The target, a putative pyridoxamine 5'-phosphate oxidase domain protein from Secundilactobacillus: MGHRLSENEVEQVLEKGTYMTVGFISEEGLPQTAALTYVWDNQKKAAFIHGSKQSSLMKLVQQQSVLSGTVVVDTAVDAPEFTLRYRSVNMIGALTTEPPENLEHDMEILCAKYLGPDFPSDHFARTMGNLGDVLIIFKLTPNSLTGRGHDMPTI

The starting design, a 65-residue minibinder: MDDKYEVLEEFRKESTNKAKDGIDYTTEFVFYKLRDKETGQKYEALFAYDKNDGKEYVVFFQPFG

Computed backbone of the complex, before any changes:
């Protein structure tokens, strides 16, 4: 069976994750999910997500909605032991927008995560000049953060 | 747009910025809300069409709903 992750292990999962599944209640009152790329900031204790001024995320900010989020990594089927291996983090929190002056910095971090630290700086600079007209960075700040793990055997 | 998807919403914006070399750099952005016609899965996506090199870039393509 799984075990509760330490604070350090929770941060490791959040740093490693490729995308976060977020849950919310739509305007129609229906449970909905979205799978979003993100970057976790250990200093700010928040996830940063790119979107658009037209994104449904903007409505969630405007309505001050509470969101859930989950990140799952290190997954495997352990058929001999009739079990699943994983590390996961669940969160509940609020969504806000980042001010425009943070856009370039936030996008540099997102690009470094998904494209690597050596991503082309000249292309980035040109892209950022136009992206600011449409792109918004959202910030998910958890007030609840819980991790669980079930590791593969060492052999 | 790939015929696999029904376009639920579309928003277009063209932006021009002058690069440091003095050349205008123009991008057309298109934001979509989509539904997969067969599964019903919804997506939100932002595409960038670079007018200077003629290439299309996917900024994001997110399952949403």
């Amino acid at each position: 069976m799984g075990h509760r992750l330490s604070e350090n292990e929770v941060e490791q999962v959040l740093e490693k994750g490729t995308y976060m599944t977020v849950g919310f209640i739509s305007e129609e009152g229906l449970p909905q999910t979205a799978a979003l790329t993100y970057v976790w900031d250990n200093q700010k204790k928040a996830a940063f997500i790119h979107g658009s001024k037209q994104s449904s995320l903007m409505k969630l900010v405007q309505q001050q909605s509470v969101l859930s989020g989950t990140v799952v990594v290190d997954t495997a089927v352990d058929a001999p032991e009739f079990t699943l291996r994983y590390r996961s983090v669940n969160m509940i929190g609020a969504l806000t927008t980042e001010p425009p002056e943070n856009l370039e910095h936030d996008m540099e971090i997102l690009c470094a995560k998904y494209l690597g630290p050596d991503f082309p700086s000249d292309h980035f600079a040109r892209t950022m000049g136009n992206l600011g007209d449409v792109l918004i960075i959202f910030k998910l700040t958890p007030n609840s953060l819980t991790g669980r793990g079930h590791d593969m055997p060492t052999i | 747009m790939d015929d696999k998807y029904e376009v639920l919403e579309e928003f277009r914006k063209e932006s021009t910025n002058k690069a440091k070399d003095g050349i205008d750099y123009t991008t057309e952005f298109v934001f979509y809300k989509l539904r997969d016609k067969e599964t019903g899965q919804k997506y939100e996506a932002l595409f960038a069409y670079d007018k200077n090199d003629g290439k299309e870039y996917v900024v994001f393509f997110q399952p949403f709903g």

The site spans target strands bearing Phe24, Gln32 to Leu36 and His50 to Ser52, a loop and helix from Gln54 to Leu60, and a largely helical stretch from His123 to Leu135. The binder meets it with four strands and a short tail. All structures and binding effects here are model predictions, and experiments might show otherwise. Each variant is built on the best design so far, the incumbent, and compared with it.

We begin with Q62F. Binder Gln62, on the fourth strand, rests against target Leu36 and hydrogen-bonds to the backbone of His50. Honestly, this looks like a predicted improvement. Phe62 gives up the hydrogen bond but lies against target Leu36, Thr37 and His50, so broader nonpolar contact probably outweighs the lost polar one. Q62F is carried forward.

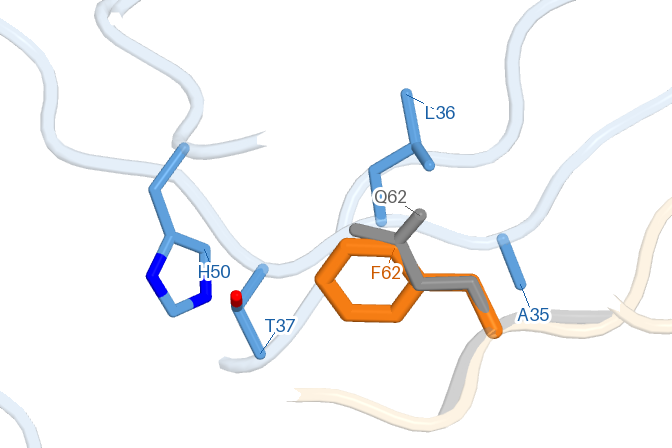
Q62F near target Leu36, Thr37 and His50, with the old side chain gray, the new one orange and target residues blue. These views use one predicted model apiece and draw its polar contacts as dashes; only those that persist from model to model count as bonds in the text.

T27Y replaces a second-strand threonine that touches and hydrogen-bonds to target Asn130. For this variant, we'd expect binding on par with the incumbent's. Tyr27 loses the bond but reaches target Thr127, while binder Ser15 gains a bond to Asn130. The changes seem to cancel, and Thr27 stays.

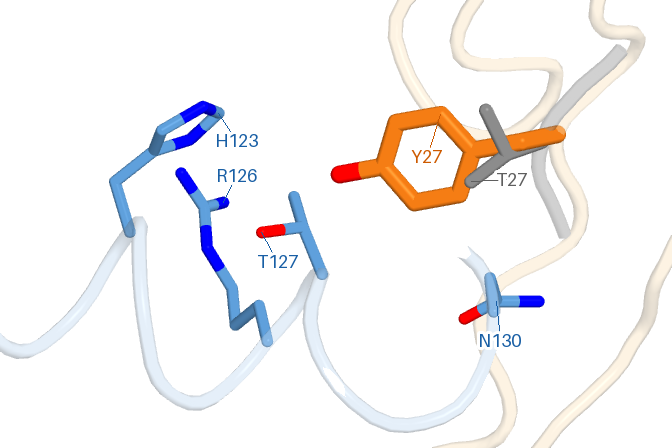
T27Y beside target Thr127 and Asn130.

F11Y+T27Y+E28D adds two replacements to that one. Binder Phe11 leans on target Gln54, and Glu28 has no lasting partner on the target. Predicted binding comes out about equal to the incumbent's. Tyr11 keeps the Gln54 contact, Tyr27 behaves as before, and Asp28 stays clear of the target. The added hydroxyl at 11 apparently finds little to do.

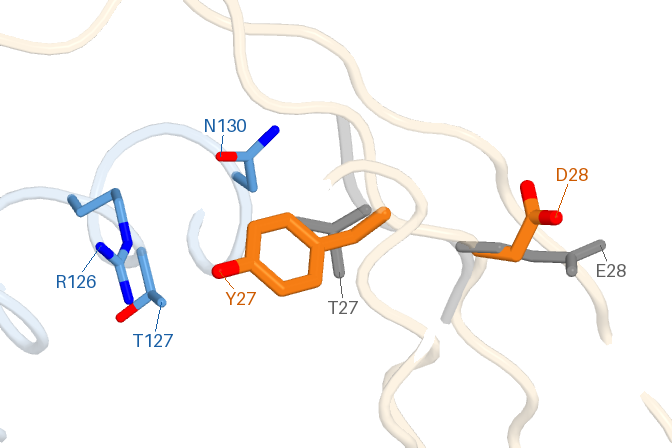
T27Y+E28D, with target Arg126, Thr127 and Asn130.

Next is Y25F+D50Y+F64V. In the binder, Tyr25 contacts target Arg126 and makes a backbone hydrogen bond to Asn130, Asp50 forms a salt bridge with Arg126, and the tail's Phe64 nestles among target Phe24, Ala34, Leu36 and Leu57. The set likely makes a looser binder than the incumbent. Phe25 preserves its contacts, Tyr50 trades the salt bridge for hydrogen bonds to target Thr127, and Val64 only grazes its neighbors. Valine is plausibly too small for that hydrophobic patch, though the lost charge pair may matter too.

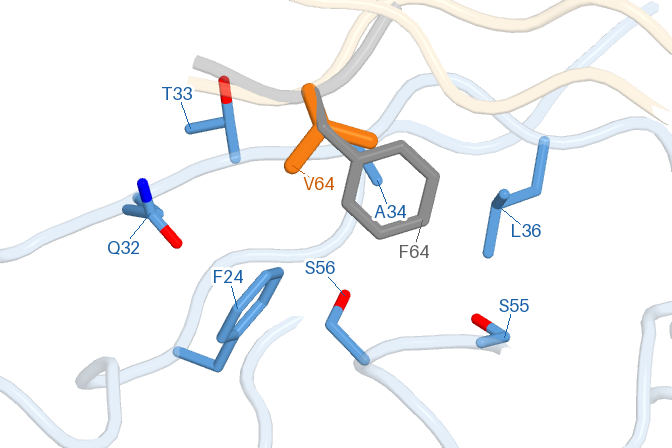
F64V near target Phe24, Ala34 and Leu36.

Y25M+F62I+G65Y changes binder Tyr25 by target Arg126, Phe62 over Leu36, Thr37 and His50, and the terminal Gly65, which pairs backbones with target Thr33. With these installed, the binder is predicted to be far inferior. Met25 and Tyr65 retain the old contacts, but Ile62 touches only Leu36, and binder Phe64 loses target Phe24 and Leu36. Losing the ring at 62 may unsettle the tail, although no replacement is isolated here.

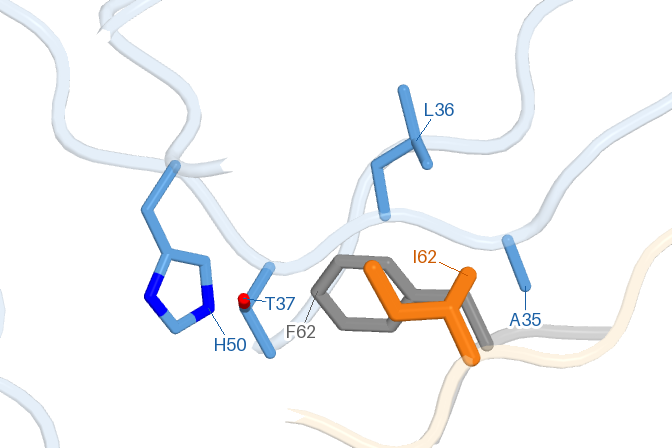
F62I beside target Leu36, Thr37 and His50.

In F31H+F60M+P63N, binder Phe31 starts against target Ser52, Gln54 and Ser55, Phe60 against His50 to Ser52, and Pro63 against Ala35, with a backbone hydrogen bond. The variant shows essentially unchanged binding in the model. His31 gains a hydrogen bond to Ser52, Met60 loses His50, and Asn63 keeps only the backbone bond. New polar contacts may offset the reduced packing.

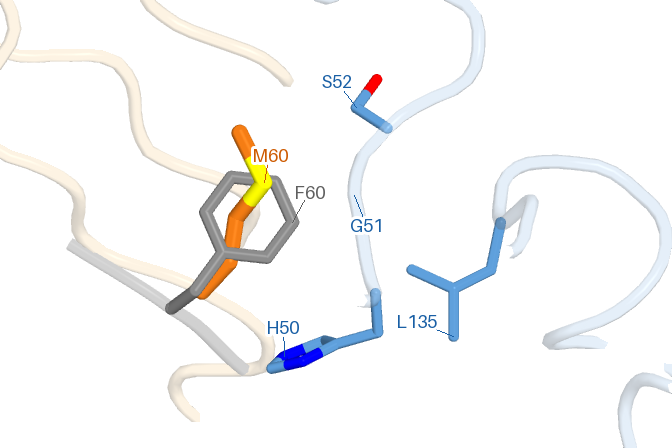
F60M beside target His50, Gly51 and Ser52.

K13R alters a first-strand lysine lying against target Asp133 and Val134. Frankly, the prediction looks like a wash. Arg13 touches Val134 alone, so despite its positive charge it seems to gain nothing from the nearby aspartate.

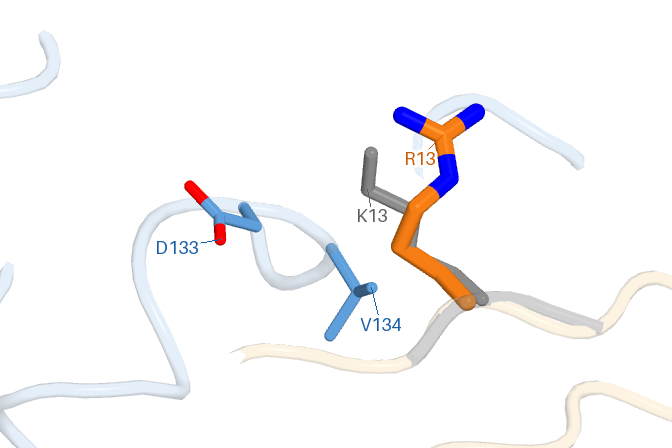
K13R with target Asp133 and Val134.

F29W+K33R+F60W enlarges three binder side chains: Phe29 on target Asn130, Leu131 and Val134, Lys33 just within reach of Gln54 and Ser56, and Phe60 on His50 to Ser52. We'd expect binding to be much weaker than the incumbent's. Both tryptophans keep the old partners, Trp60 adds target Leu135, and Arg33 stays marginal. Binder Leu46 and Phe62, however, lose target Val134 and His50, respectively. Crowding is possible, but the contacts do not explain so large a drop.

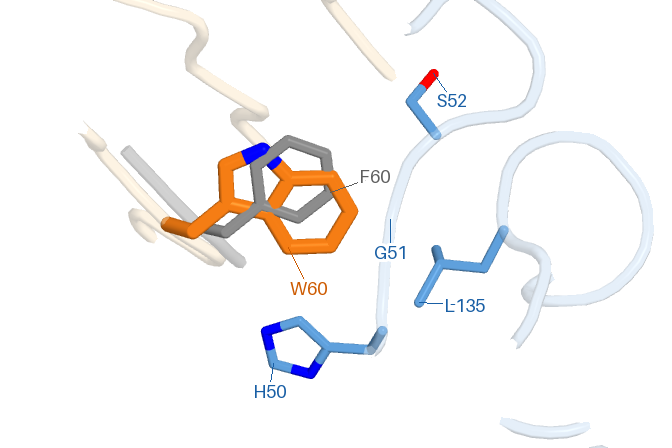
F60W with target His50, Gly51, Ser52 and Leu135.

T27Y+V59I+G65I involves binder Thr27 at target Asn130, Val59, which brushes His50, Leu131 and Leu135, and Gly65, paired with Thr33. Computed binding comes out weaker than the incumbent's. Tyr27 again reaches target Thr127, Ile59 remains marginal, and Ile65 keeps the backbone bond. Since T27Y alone is neutral, suspicion falls on the isoleucines, which add bulk without adding contact.

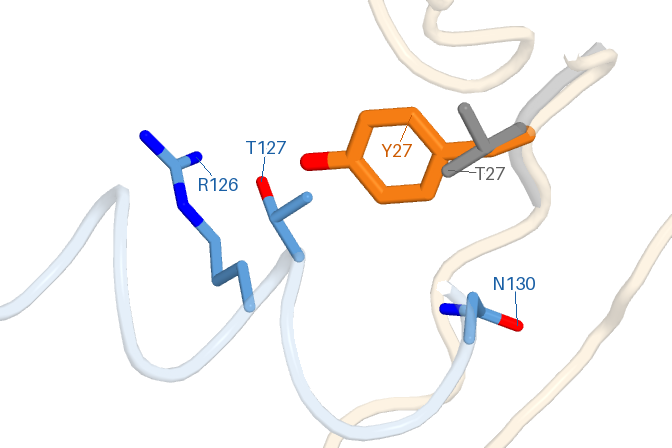
T27Y among target Arg126, Thr127 and Asn130.

F62L changes only the binder ring that covers target Leu36, Thr37 and His50. It likely makes the binder looser than the incumbent. Leu62 reaches just Leu36, and binder Phe64 loses target Phe24, much as with isoleucine. Hydrophobicity alone seems insufficient at 62, where a broad, flat ring may also steady the tail.

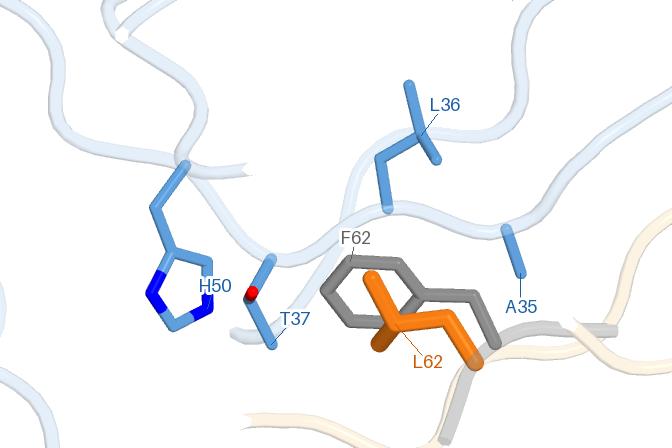
F62L near target Leu36, Thr37 and His50.

Consider S15N+K33R+L46D. Binder Ser15 hydrogen-bonds to target Asn130 and Asp133, Lys33 skims Gln54 and Ser56, and the third strand's Leu46 rests on Val134. With these installed, the binder is expected to prove far inferior. Its pose shifts: Asn15 still bonds to both partners and Arg33 finds the Gln54 backbone, but Asp46 only brushes target Gly51 and Ser52. Putting a charge where leucine met a nonpolar surface is a plausible cause, though it is not tested alone.

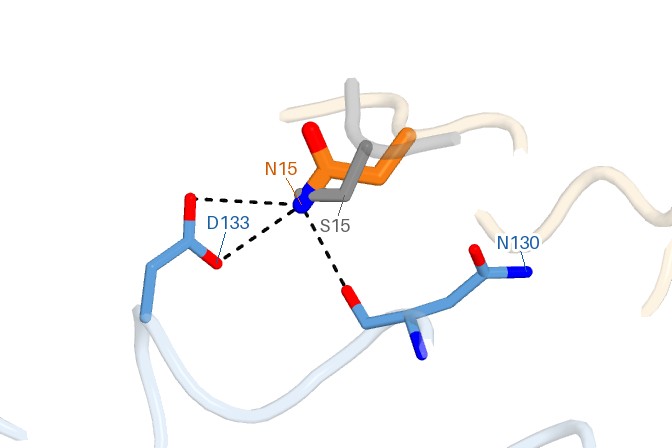
S15N beside target Asn130 and Asp133.

E28D+V58T+F60N changes binder Glu28 and Val58, neither in steady contact with the target, and Phe60, which lies along target His50 to Ser52. The variant shows improved predicted binding. Asp28 and Thr58 remain out of contact, while Asn60 touches His50 and hydrogen-bonds to its backbone. Binder Asn17 and Lys33 also gain bonds to target Asp133 and Ser56. An amide may suit the target's exposed backbone better than a ring, but the credit belongs to the set. All three replacements join Q62F in the incumbent.

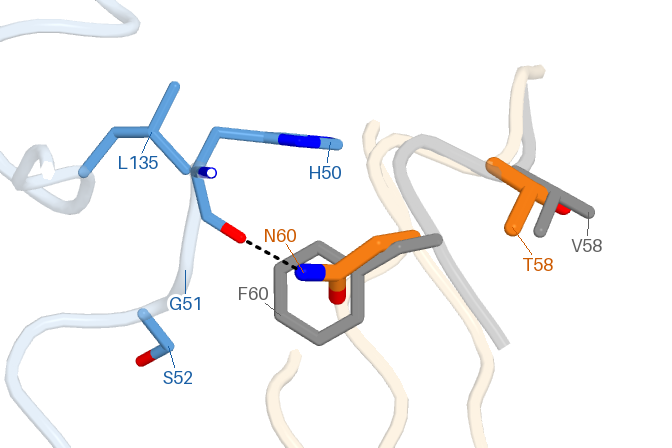
V58T+F60N, with target His50, Gly51 and Ser52.

F11V+K13A+T16M acts on the binder's first strand, where Phe11 meets target Gln54, Lys13 meets Asp133 and Val134, and Thr16 hardly reaches Asn130. Honestly, the prediction looks like a large step backward. No reliable bound arrangement emerges, so there are no new contacts to read. Shortening the side chains at both 11 and 13 may leave this strand too little grip.

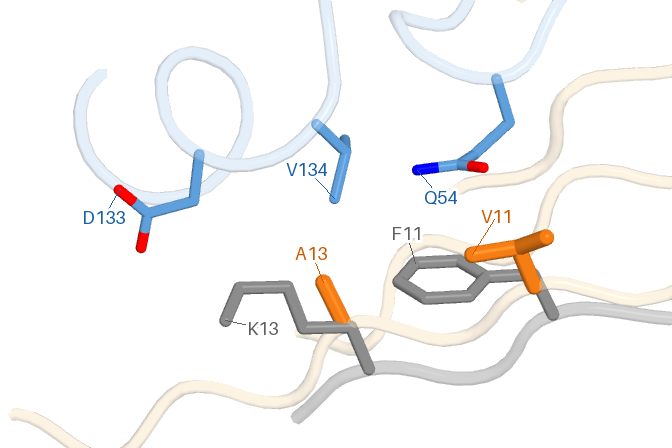
F11V+K13A laid onto the earlier design's pose, near target Gln54, Asp133 and Val134.

P63L replaces the binder proline that touches target Ala35 and pairs with its backbone. We'd expect weaker binding than the incumbent's. Leu63 keeps both interactions, so local contacts do not explain the loss. Proline's rigidity may help position the flanking phenylalanines, although Asn63 was tolerated alongside other replacements.

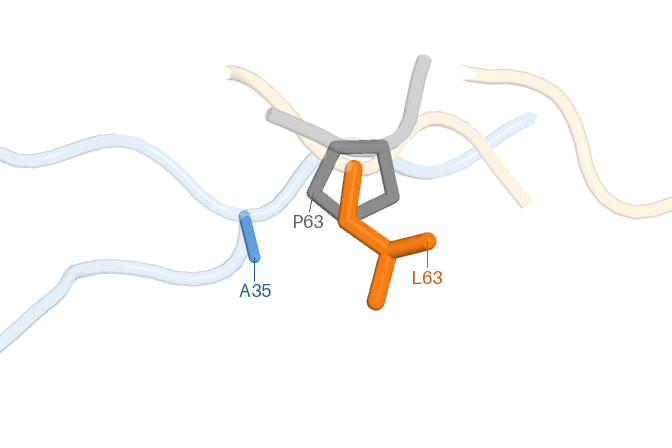
P63L beside target Ala35.

T27Y+K33T+E44S alters three hydrogen-bonding binder residues: Thr27 at target Asn130, Lys33 at Ser56, and Glu44 at Ser55 and Ser56. Predicted binding comes out far weaker than the incumbent's, and the model cannot place the binder with confidence. T27Y was tolerated earlier, so the likelier trouble is that threonine and serine are too short to reach the target's serines.

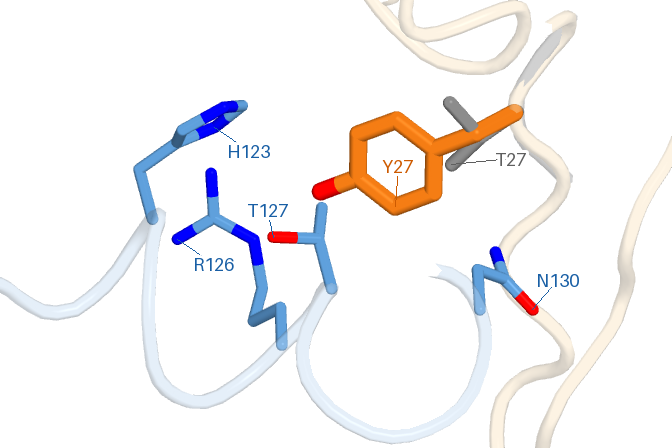
T27Y laid onto the earlier design's pose, near target Thr127 and Asn130.

F11L changes the binder ring resting on target Gln54. It likely leaves the binder neither tighter nor looser. Leu11 maintains that contact, although binder Lys13 loses target Asp133 and Val134. A sizable side chain appears sufficient at 11, aromatic or not. Phe11 stays.

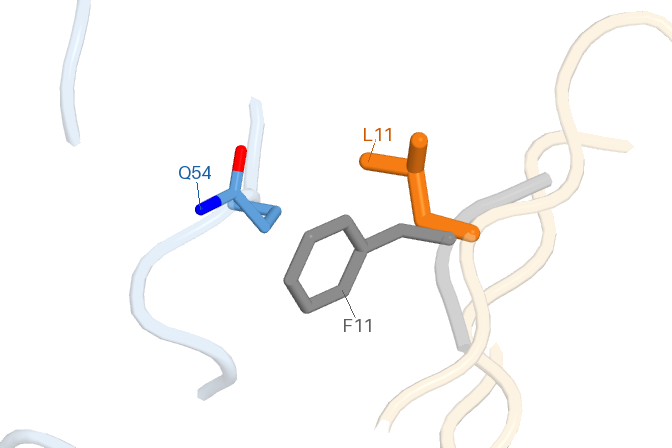
F11L beside target Gln54.

F62L returns in the present incumbent, where binder Phe62 lies against only target Leu36. With leucine installed, the binder is predicted to be inferior. Leu62 keeps Leu36, but binder Asn60 loses its packing on target His50, and binder Phe64 loses target Leu60. Again the ring seems to support its neighbors.

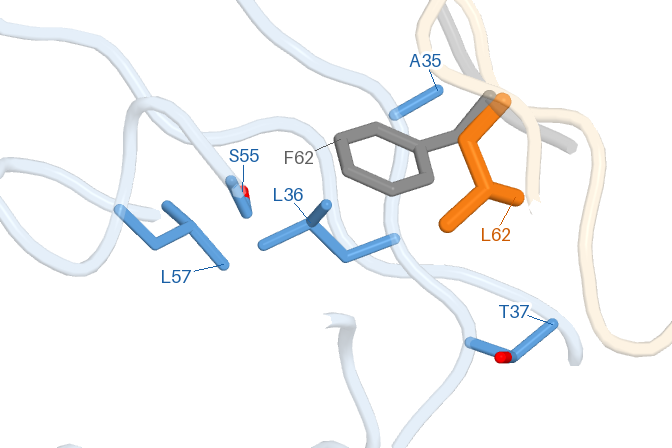
F62L with target Ala35, Leu36 and Thr37.

S15N+Y25F+E44R changes binder Ser15, bonded to target Asn130 and Asp133, Tyr25, beside Arg126 and Asn130, and Glu44, bonded to Ser55 and Ser56. The variant shows sharply reduced binding in the model, with no dependable pose. Arginine cannot accept hydrogen bonds as glutamate does, which could disrupt the serine contacts. Yet S15N and Y25F have also appeared only in poorer variants, so the cause remains open.

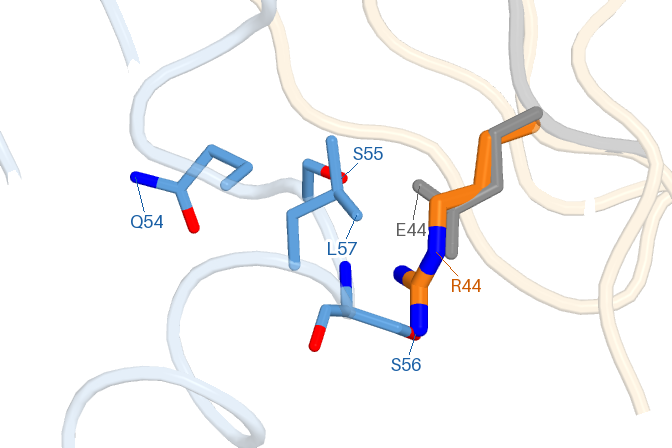
E44R laid onto the earlier design's pose, near target Gln54, Ser55 and Ser56.

K13R is also revisited, with binder Lys13 still against target Asp133 and Val134. In truth, it looks like a wash in the prediction. Arg13 retains both contacts and adds a hydrogen bond to the Asp133 backbone, evidently with little benefit. Lys13 stays.

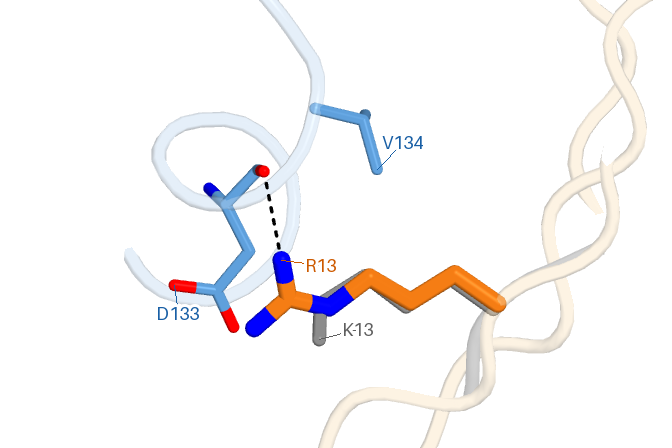
K13R near target Asp133 and Val134.

The best design overall carries E28D+V58T+F60N+Q62F. It has a confidently modelled interface and is predicted to bind far better than the start: MDDKYEVLEEFRKESTNKAKDGIDYTTDFVFYKLRDKETGQKYEALFAYDKNDGKEYTVNFFPFG

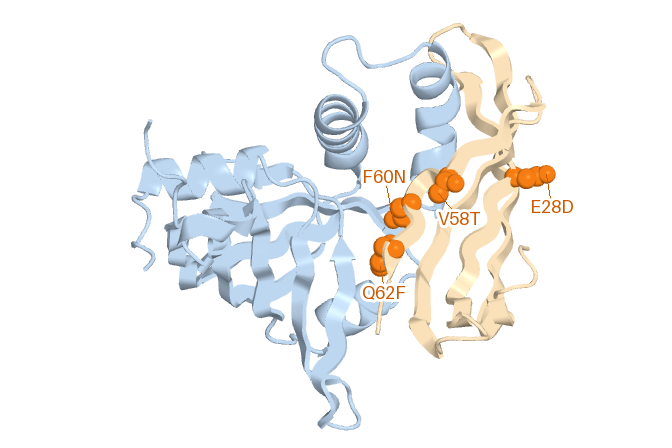
The final complex, with the target pale blue, the binder pale orange and side chains that differ from the start as orange spheres.

For this target, the predictions most clearly favor phenylalanine at binder position 62, over target Leu36, ahead of glutamine or leucine. They prefer proline to leucine at 63 and, less directly, support a large hydrophobic residue at 64 and glycine at 65. Beside target His50, they favor asparagine at binder position 60, together with Asp28 and Thr58.

Elsewhere, evidence from combined replacements favors keeping binder Lys33 and Glu44 for the target's serines, Ser15 for Asn130 and Asp133, and nonpolar residues at 29 and 46. Binder positions 11, 13 and 27 are more forgiving, accepting leucine, arginine and tyrosine, respectively. The predictions discourage shrinking 11 and 13 together, shortening 33 and 44 together, and combinations that put a charge at 46, arginine at 44 or tryptophans at 29 and 60.